Side-chain swaps in a nanobody directed at the N-terminal domain of RimO

The nanobody covers a largely helical surface on the MTTase N-terminal domain of the ribosomal protein uS12 methylthiotransferase RimO from Bacteroides fragilis. This surface mixes nonpolar leucines and isoleucines with many glutamates and several neutral amides. All structures and contacts here are computed, and each effect on binding reflects a model's assessment of the interface, not a measurement.

Target sequence: KTIDIITLGCSKNLVDSEQLMRQLEEAGYDVTHDSEKPTGEIAVINTCGFIGDAKEESINMILEFAQEKEEGNLEKLFVMGCLSERYLKELAIEIPQVDKFYGKFNWKGLLQDLGKAYH

Starting nanobody: EVKLVESGGGLVQPGGSLRLSCAASGGAARRTGIGWYRQTPGKQRDLVADIWNDGTINYGDSVKGRFTISRDNTKNTVYLQMNSLKPEDTAVYYCARKVLMALGGVETVQSYWGQGTQVTVSS

Computed backbone of the complex, before any changes:
Amino acid sequence: KTIDIITLGCSKNLVDSEQLMRQLEEAGYDVTHDSEKPTGEIAVINTCGFIGDAKEESINMILEFAQEKEEGNLEKLFVMGCLSERYLKELAIEIPQVDKFYGKFNWKGLLQDLGKAYH
Amino acid sequence: EVKLVESGGGLVQPGGSLRLSCAASGGAARRTGIGWYRQTPGKQRDLVADIWNDGTINYGDSVKGRFTISRDNTKNTVYLQMNSLKPEDTAVYYCARKVLMALGGVETVQSYWGQGTQVTVSS
């Protein structure tokens, strides 16, 4: 249905997010990019984690959306990208509100899981 | 959304007292706390006091014995009682929700800040 995509970090992540958005749009989802608050039922955060400021920014965004899910303003929260790939296990323990963490280039897996969530 | 609302700041004479309040909703992480920080223009924010969900309390050296942090869990509110105030306590006081994480064996603290409340100690 409706998916928010939040892109953090560099232009490389933006290109990856744009590819994901095109795939989601072709699959029939209504996609919103870089909303300050959840506007849809599902949010996907594409993280950056190699530089300290980008790591902190990514963690803060995940926590903000996790809080929105806890308050009932978001049904599903997914996280992908560099930070997620590097710290997948640790982040899952620390932020259990996130439904699933994916690696840097695992948008195919995300699309498959979203298909199951809606159908 | 994490929401932090500070109140209780103001103008007070040296030796006086103020009580700051931080109403904090939310807390989506496993290990979390509430802290008070203060900042004067051109300087970094300094920790004044914090209190964590496991009951741990920390104070900055300059405020030990004069300031007391406490929590009312039924109101989701953290208080900072400031006694024996001095001119050097003049600052903007910020409440922050703090989240402790260990990533790659390195502990980090992420902070969500309120808008701040001015405390001025002057005759």
């Amino acid at each position: 249905k409706t998916i928010d995509i939040i892109t953090l970090g560099c232009s490389k992540n933006l290109v990856d997010s744009e590819q994901l958005m095109r795939q989601l749009e072709e699959a029939g989802y209504d996609v919103t990019h870089d909303s300050e608050k959840p506007t849809g039922e599902i949010a996907v955060i594409n993280t950056c984690g190699f530089i300290g400021d980008a790591k902190e920014e990514s963690i803060n965004m995940i926590l903000e959306f996790a809080q929105e899910k806890e308050e009932g303003n978001l049904e599903k929260l997914f996280v992908m990208g560099c930070l997620s790939e590097r710290y997948l296990k640790e982040l899952a323990i620390e932020i259990p509100q996130v439904d699933k963490f994916y690696g840097k280039f695992n948008w195919k897996g995300l699309l498959q899981d979203l298909g199951k969530a809606y159908h | 959304e994490v929401k932090l609302v500070e109140s209780g700041g103001g103008l007070v004479q040296p030796g006086g007292s103020l009580r700051l309040s931080c109403a904090a909703s939310g807390g989506a992480a496993r290990r979390t706390g509430i802290g008070w920080y203060r900042q004067t223009p051109g300087k970094q924010r300094d920790l004044v006091a914090d209190i964590w969900n496991d009951g741990t309390i920390n104070y900055g050296d300059s405020v030990k014995g004069r300031f007391t942090i406490s929590r009312d869990n039924t109101k989701n509110t953290v208080y900072l009682q400031m006694n024996s105030l001095k001119p050097e306590d003049t600052a903007v006081y910020y409440c922050a929700r703090k989240v402790l994480m260990a990533l790659g064996g390195v502990e980090t603290v992420q902070s969500y800040w309120g808008q701040g409340t001015q405390v001025t100690v002057s005759s």

Numbering runs sequentially along each chain and follows no antibody scheme. At the start, the binder's CDR3 loop lies across target I59, L63, Y87, L91 and I95, while its CDR1 loop meets target A66, Q67, E94 and Q97. Every swap is made in the binder, and each round is built on and compared with the best design so far.

Round 1. G27A is predicted to weaken binding. This CDR1 glycine only grazes target Q67, and the alanine variant cannot be placed on the target with confidence. So slight a contact does not explain the loss, although the loop may need a shape that glycine adopts more easily than alanine. The starting design is kept.

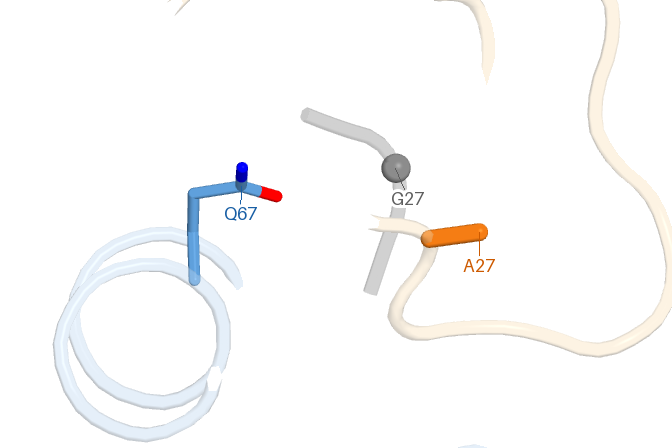
Binder swap G27A beside target Q67, with the old side chain in gray, the new one in orange and the target's residues in blue. These views use one predicted model apiece and draw its polar contacts as dashes; only those that persist from model to model count as bonds in the text.

Round 2. With A29S, L103R and G104K together, predicted affinity falls. Binder A29 in CDR1 has little contact with the target, but in CDR3, L103 rests against target K55, I59, Y87 and L91, and G104 forms a backbone hydrogen bond to target E90. The variant has no reliable binding geometry. An arginine may be ill suited to a mostly nonpolar site next to a lysine, but the effects of the swaps cannot be separated. None is retained.

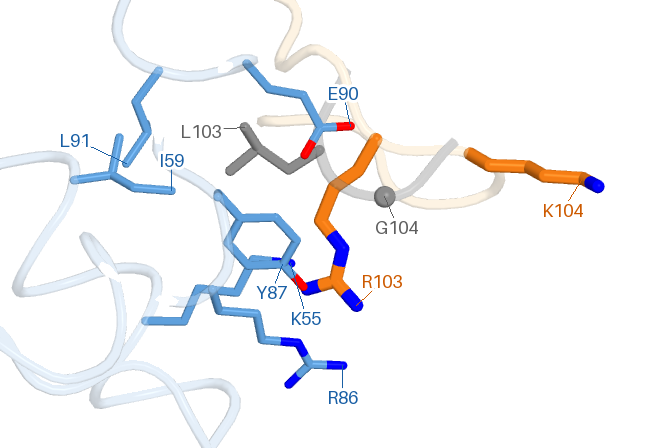
L103R and G104K, with the designs superimposed, near target K55, I59, Y87, E90 and L91.

Round 3. A variant carrying A102W, G104T and Y112L, all in CDR3, is predicted to bind worse. Beforehand, binder A102 skims target E90 and E94, binder G104 hydrogen-bonds to that same E90, and binder Y112 lies against target L63 while bonding to the backbone of target N60. Afterward the placement is uncertain. Larger side chains at 102 and 104 could crowd or reshape the loop, though no single swap can be blamed. The starting design stays.

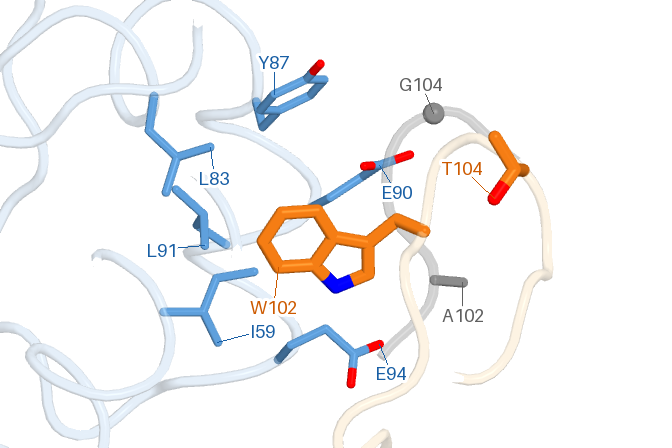
A102W and G104T near target I59, Y87, E90, L91 and E94.

Round 4. A28V is predicted to strengthen binding. The CDR1 alanine touches target A66 and Q67 and makes backbone hydrogen bonds to target Q67 and Q97. Valine keeps only the second of those bonds but extends its packing to target E70 and Q97. The larger side chain probably helps by covering more of this end of the helix and the adjacent loop. V28 is carried forward.

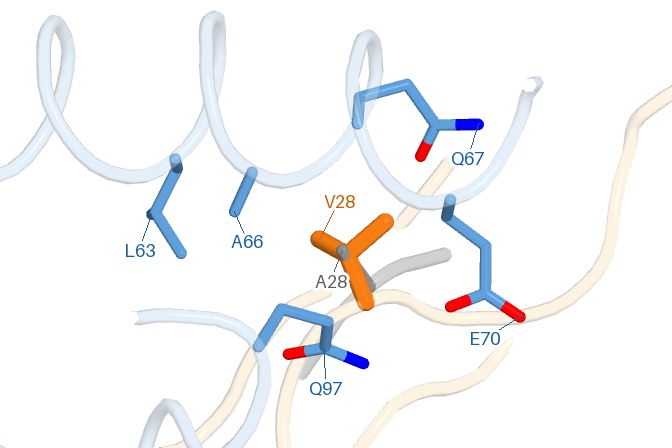
A28V among target L63, A66, Q67, E70 and Q97.

Round 5. When V28A, A29G and M101L are combined, predicted affinity falls sharply. The first swap gives up the broader packing of valine, and the second removes a CDR1 methyl group that only brushes the target. The third alters the CDR3 methionine nestled among target I59, L63, E94 and I95. No dependable complex emerges. Undoing round 4 plausibly contributes, and glycine may loosen CDR1, but the share of each swap is unknown. All three are dropped.

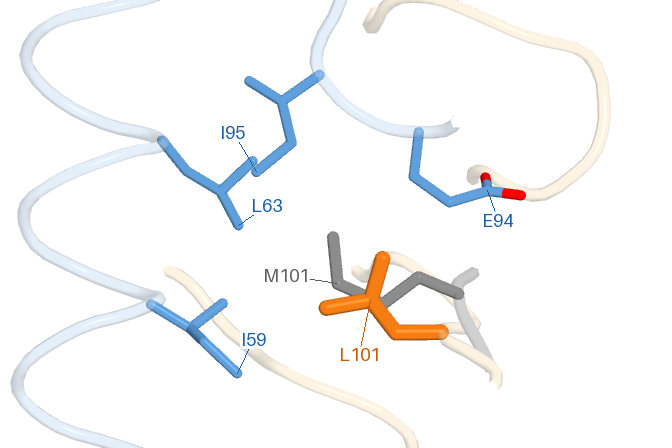
M101L among target I59, L63, E94 and I95.

Round 6. With Q110Y, predicted affinity rises. In the best design so far, this CDR3 glutamine leans only on target I59, whereas tyrosine lies against both E56 and I59 of the target. Binder G26 also gains a backbone hydrogen bond to target Q67. A flat aromatic ring likely covers this stretch of helix better than a flexible amide does. Y110 joins V28 in the best design so far.

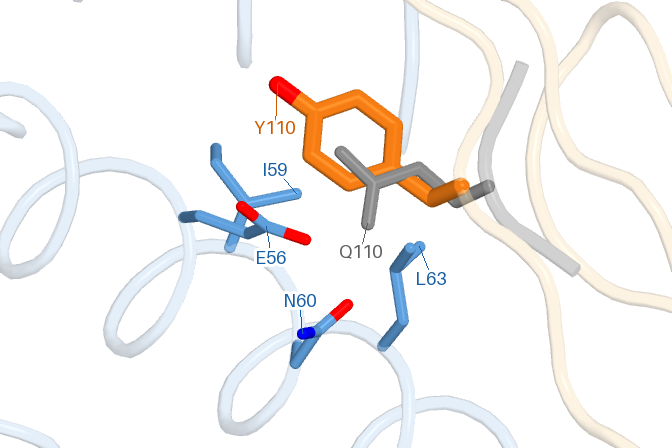
Q110Y beside target E56, I59, N60 and L63.

Round 7. R30K, M101K and A102R together are predicted to weaken binding greatly. Binder R30 in CDR1 rests on target I93 and E94, holding the latter through both a salt bridge and a hydrogen bond between backbones. Binder M101 occupies its largely nonpolar site, and binder A102 makes only glancing contact. The variant cannot be positioned reliably. Extra positive charge might seem to suit an acidic surface, but a lysine among target I59, L63 and I95 would probably be costly to bury. That swap is not tested alone, and the set is discarded.

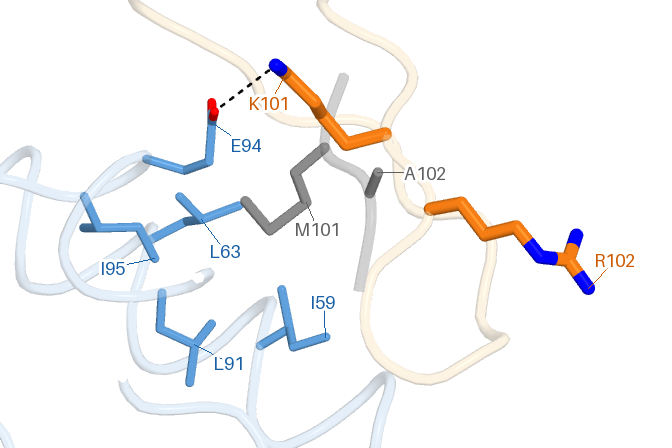
M101K and A102R near target I59, L63, L91, E94 and I95.

Round 8. M101L alone leaves predicted affinity about the same. Leucine retains the methionine's contacts with target I59, E94 and I95 and loses the one with target L63, while binder A102 picks up a backbone hydrogen bond to target E94. The site appears to accept either hydrophobic side chain, which suggests that the loss in round 5 owes more to the CDR1 swaps or to the combination. Methionine stays.

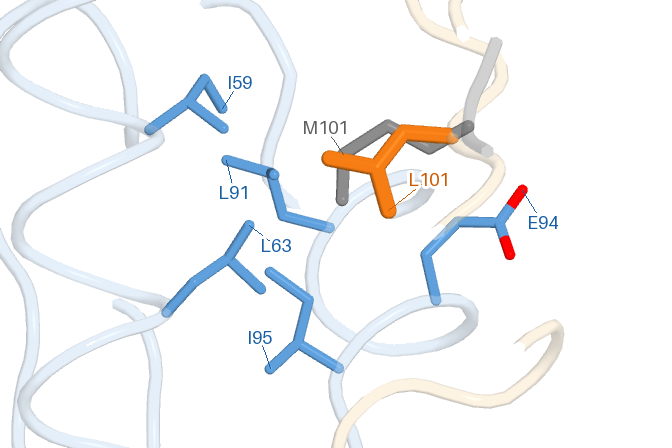
M101L with target I59, L63, L91, E94 and I95.

Round 9. The variant with R30K, V99I and Y110V is predicted to bind far worse. The nanobody sits differently on the target. Lysine at binder position 30 finds no lasting partner, where arginine grips target E94. In CDR3, position 99 trades its packing against target L63 for a faint touch on target E94, and position 110 leaves target E56 and I59 and merely brushes target L63. Three points of attachment give way at once, so the cause cannot be assigned, and the swaps are not kept.

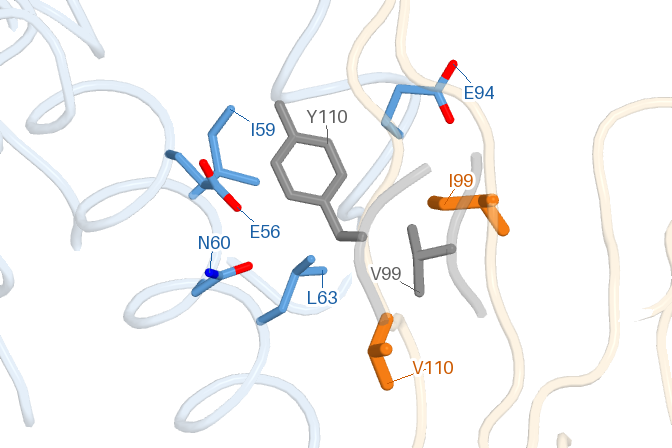
Y110V and V99I near target E56, I59, N60, L63 and E94.

Round 10. After Y110I, predicted affinity falls steeply. The tyrosine lies along target E56 and I59, and with isoleucine the nanobody has no well-defined placement. Hydrophobicity alone therefore seems insufficient here, perhaps because a shorter side chain branched near the backbone cannot match the reach and flat face of the ring. Tyrosine is retained.

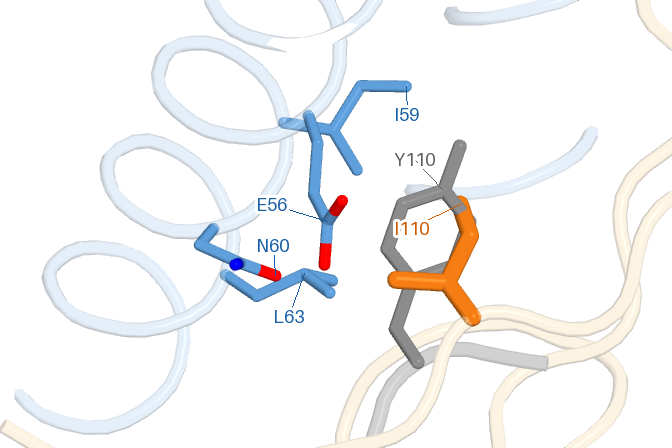
Y110I beside target E56, I59, N60 and L63.

Round 11. Combining R30F, R31K and L103G is predicted to weaken binding severely. Both CDR1 arginines form salt bridges with target E94, and binder L103 sits against target I59, Y87 and L91. Phenylalanine cannot form a salt bridge, lysine keeps the charge with a different geometry, and glycine removes the leucine's packing surface altogether. Any of these could contribute, and the variant yields no trustworthy complex to distinguish them. The best design so far is unchanged.

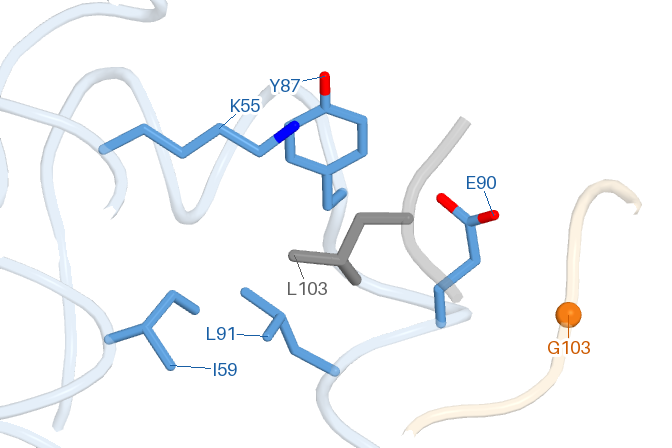
L103G, with the designs superimposed, near target K55, I59, Y87, E90 and L91.

Round 12. With A102N, predicted affinity holds roughly steady. Alanine and asparagine both make only passing contact with target E90 and E94. This CDR3 side chain seems to lie at the margin of the interface, where a modest polar group neither adds nor costs much. Alanine remains.

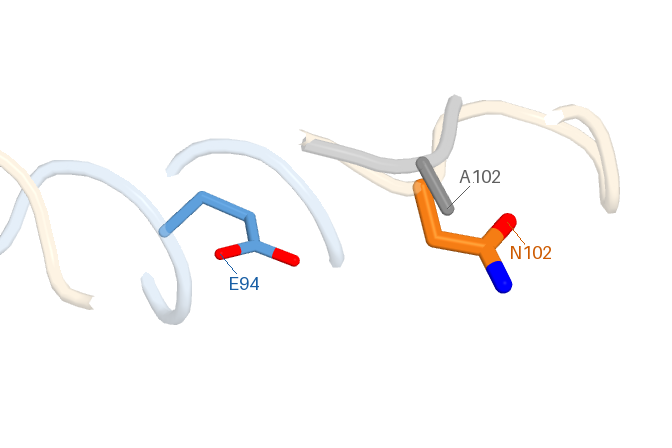
A102N next to target E94.

Round 13. G27S, V28S and Y112L together are predicted to strengthen binding. In CDR1, S27 hydrogen-bonds to target Q97, where glycine only grazes target Q67. Binder S28 gives up some of the valine's packing but still rests on target Q97, and it makes both a backbone and a side-chain hydrogen bond with target E70. In CDR3, L112 loses the tyrosine's hydrogen bond to target N60 and lies against target L63 and E64. Elsewhere, binder V2 and R97 settle against target E71 and Q67 respectively, and binder G104 loses its bond to target E90. Small hydroxyl groups appear to suit this polar edge, although this round alone cannot apportion the gain. All three swaps are carried forward.

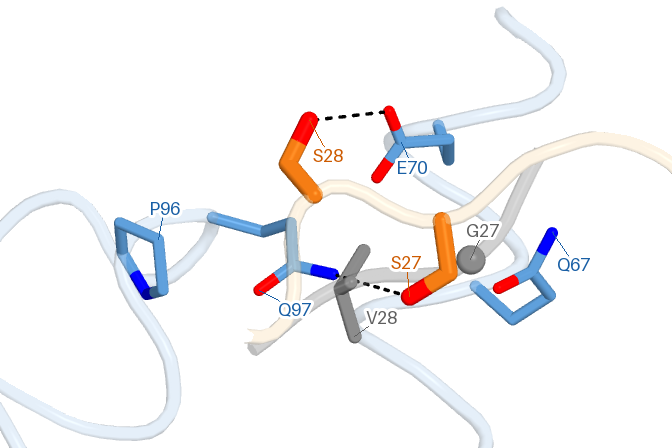
V28S and G27S, with the designs superimposed, near target Q67, E70, P96 and Q97.

Round 14. Y110I, now made alongside S27, S28 and L112, gives a design predicted to bind far worse. The ring's contacts with target E56 and I59 are the same as before round 10, and replacing it again leaves the placement uncertain. The new contacts elsewhere evidently do not compensate for its removal. Y110 stays.

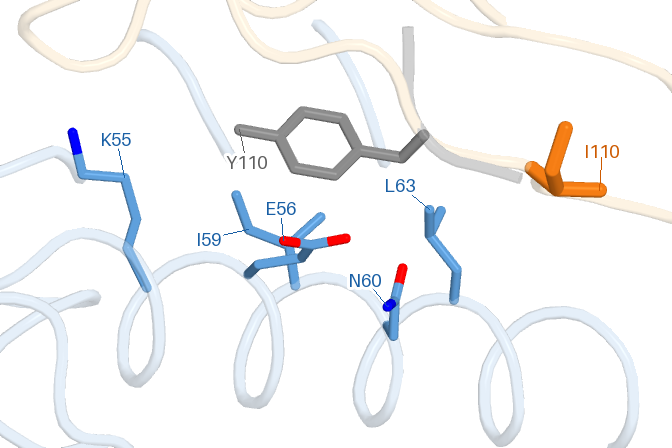
Y110I with target K55, E56, I59, N60 and L63.

Round 15. With S28A, predicted affinity falls. Alanine touches target A66 and Q97 and makes a backbone hydrogen bond to target Q67, but the serine's bonds to target E70 disappear. Binder S27, V2 and R30 also lose contacts with target Q97, E71 and I93 respectively. Binder E1 gains packing against target K37 and binder G104 regains its bond to target E90, apparently without making up the difference. Serine and valine both reach target E70 and both outperform alanine, so engaging that residue may be what matters. Serine is kept.

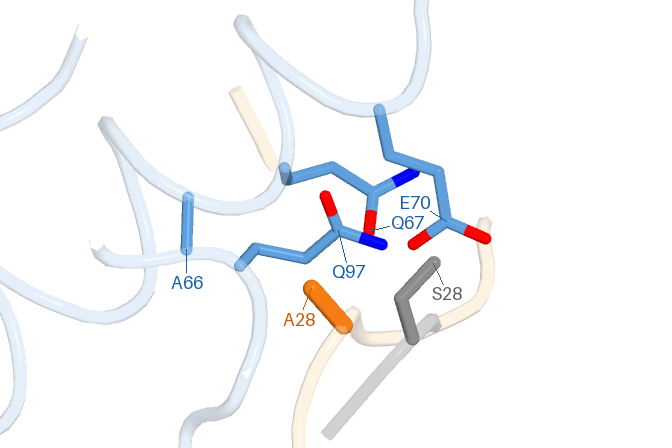
S28A, with the designs superimposed, near target A66, Q67, E70 and Q97.

Round 16. L112Y is predicted to weaken binding greatly. Leucine lies against target L63 and E64, whereas tyrosine rests on target N60 instead. The change spreads, as binder V2 and S25 lose their contacts with target E71, binder G26 loses its bond to target Q67, and binder E1 comes near the like charge of target E36. New hydrogen bonds from binder S28 and G104 to target Q67 and E90 do not offset this. Leucine probably lets this version of the nanobody seat better along the helix. That would point to the other swaps as the trouble in round 3, although CDR1 differs there. Leucine is retained.

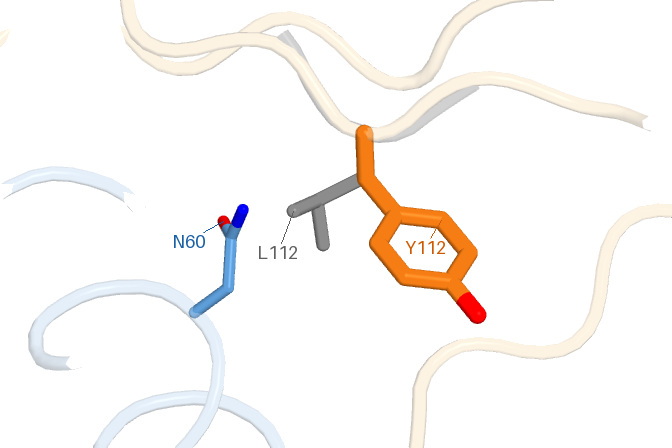
L112Y, with the designs superimposed, beside target N60.

The best design overall is that of round 13, which differs from the start by G27S, A28S, Q110Y and Y112L. It is predicted to bind far better than the starting nanobody, and its interface is modelled with moderate confidence.

Final nanobody: EVKLVESGGGLVQPGGSLRLSCAASGSSARRTGIGWYRQTPGKQRDLVADIWNDGTINYGDSVKGRFTISRDNTKNTVYLQMNSLKPEDTAVYYCARKVLMALGGVETVYSLWGQGTQVTVSS

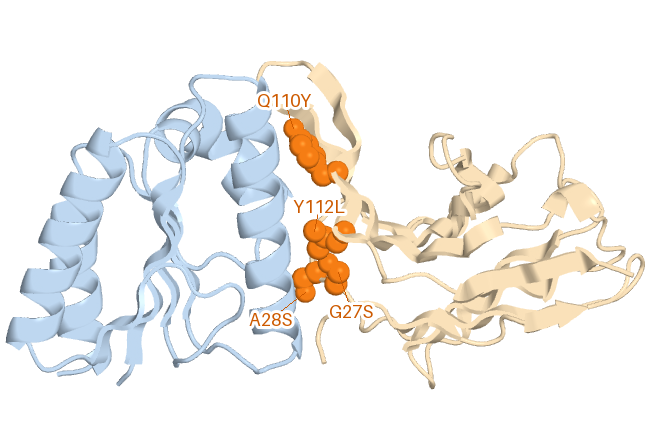
The whole final complex, with the target in pale blue, the binder in pale orange and the side chains that differ from the start as orange spheres.

Against this target, the predictions favor a binder that covers the nonpolar patch with hydrophobic CDR3 side chains. The clearest preferences are tyrosine at 110, against target E56 and I59, and, with the final CDR1, leucine at 112, against target L63 and E64. Methionine or leucine serves at 101, and position 102 accepts alanine or asparagine. Binder V99 and L103 complete the cover, though neither is varied alone.

In CDR1, the predictions favor serine at 28 bonding to target E70, accompanied by serine at 27 near target Q97 and arginines at 30 and 31 paired with target E94. Support for those last three comes only from contacts and combined swaps. The predictions disfavor alanine at binder position 27 or 28, isoleucine at 110 and a return to tyrosine at 112. Less directly, they argue against putting positive charge at 101 or 103, removing the side chain at 103 or enlarging the glycine at 104.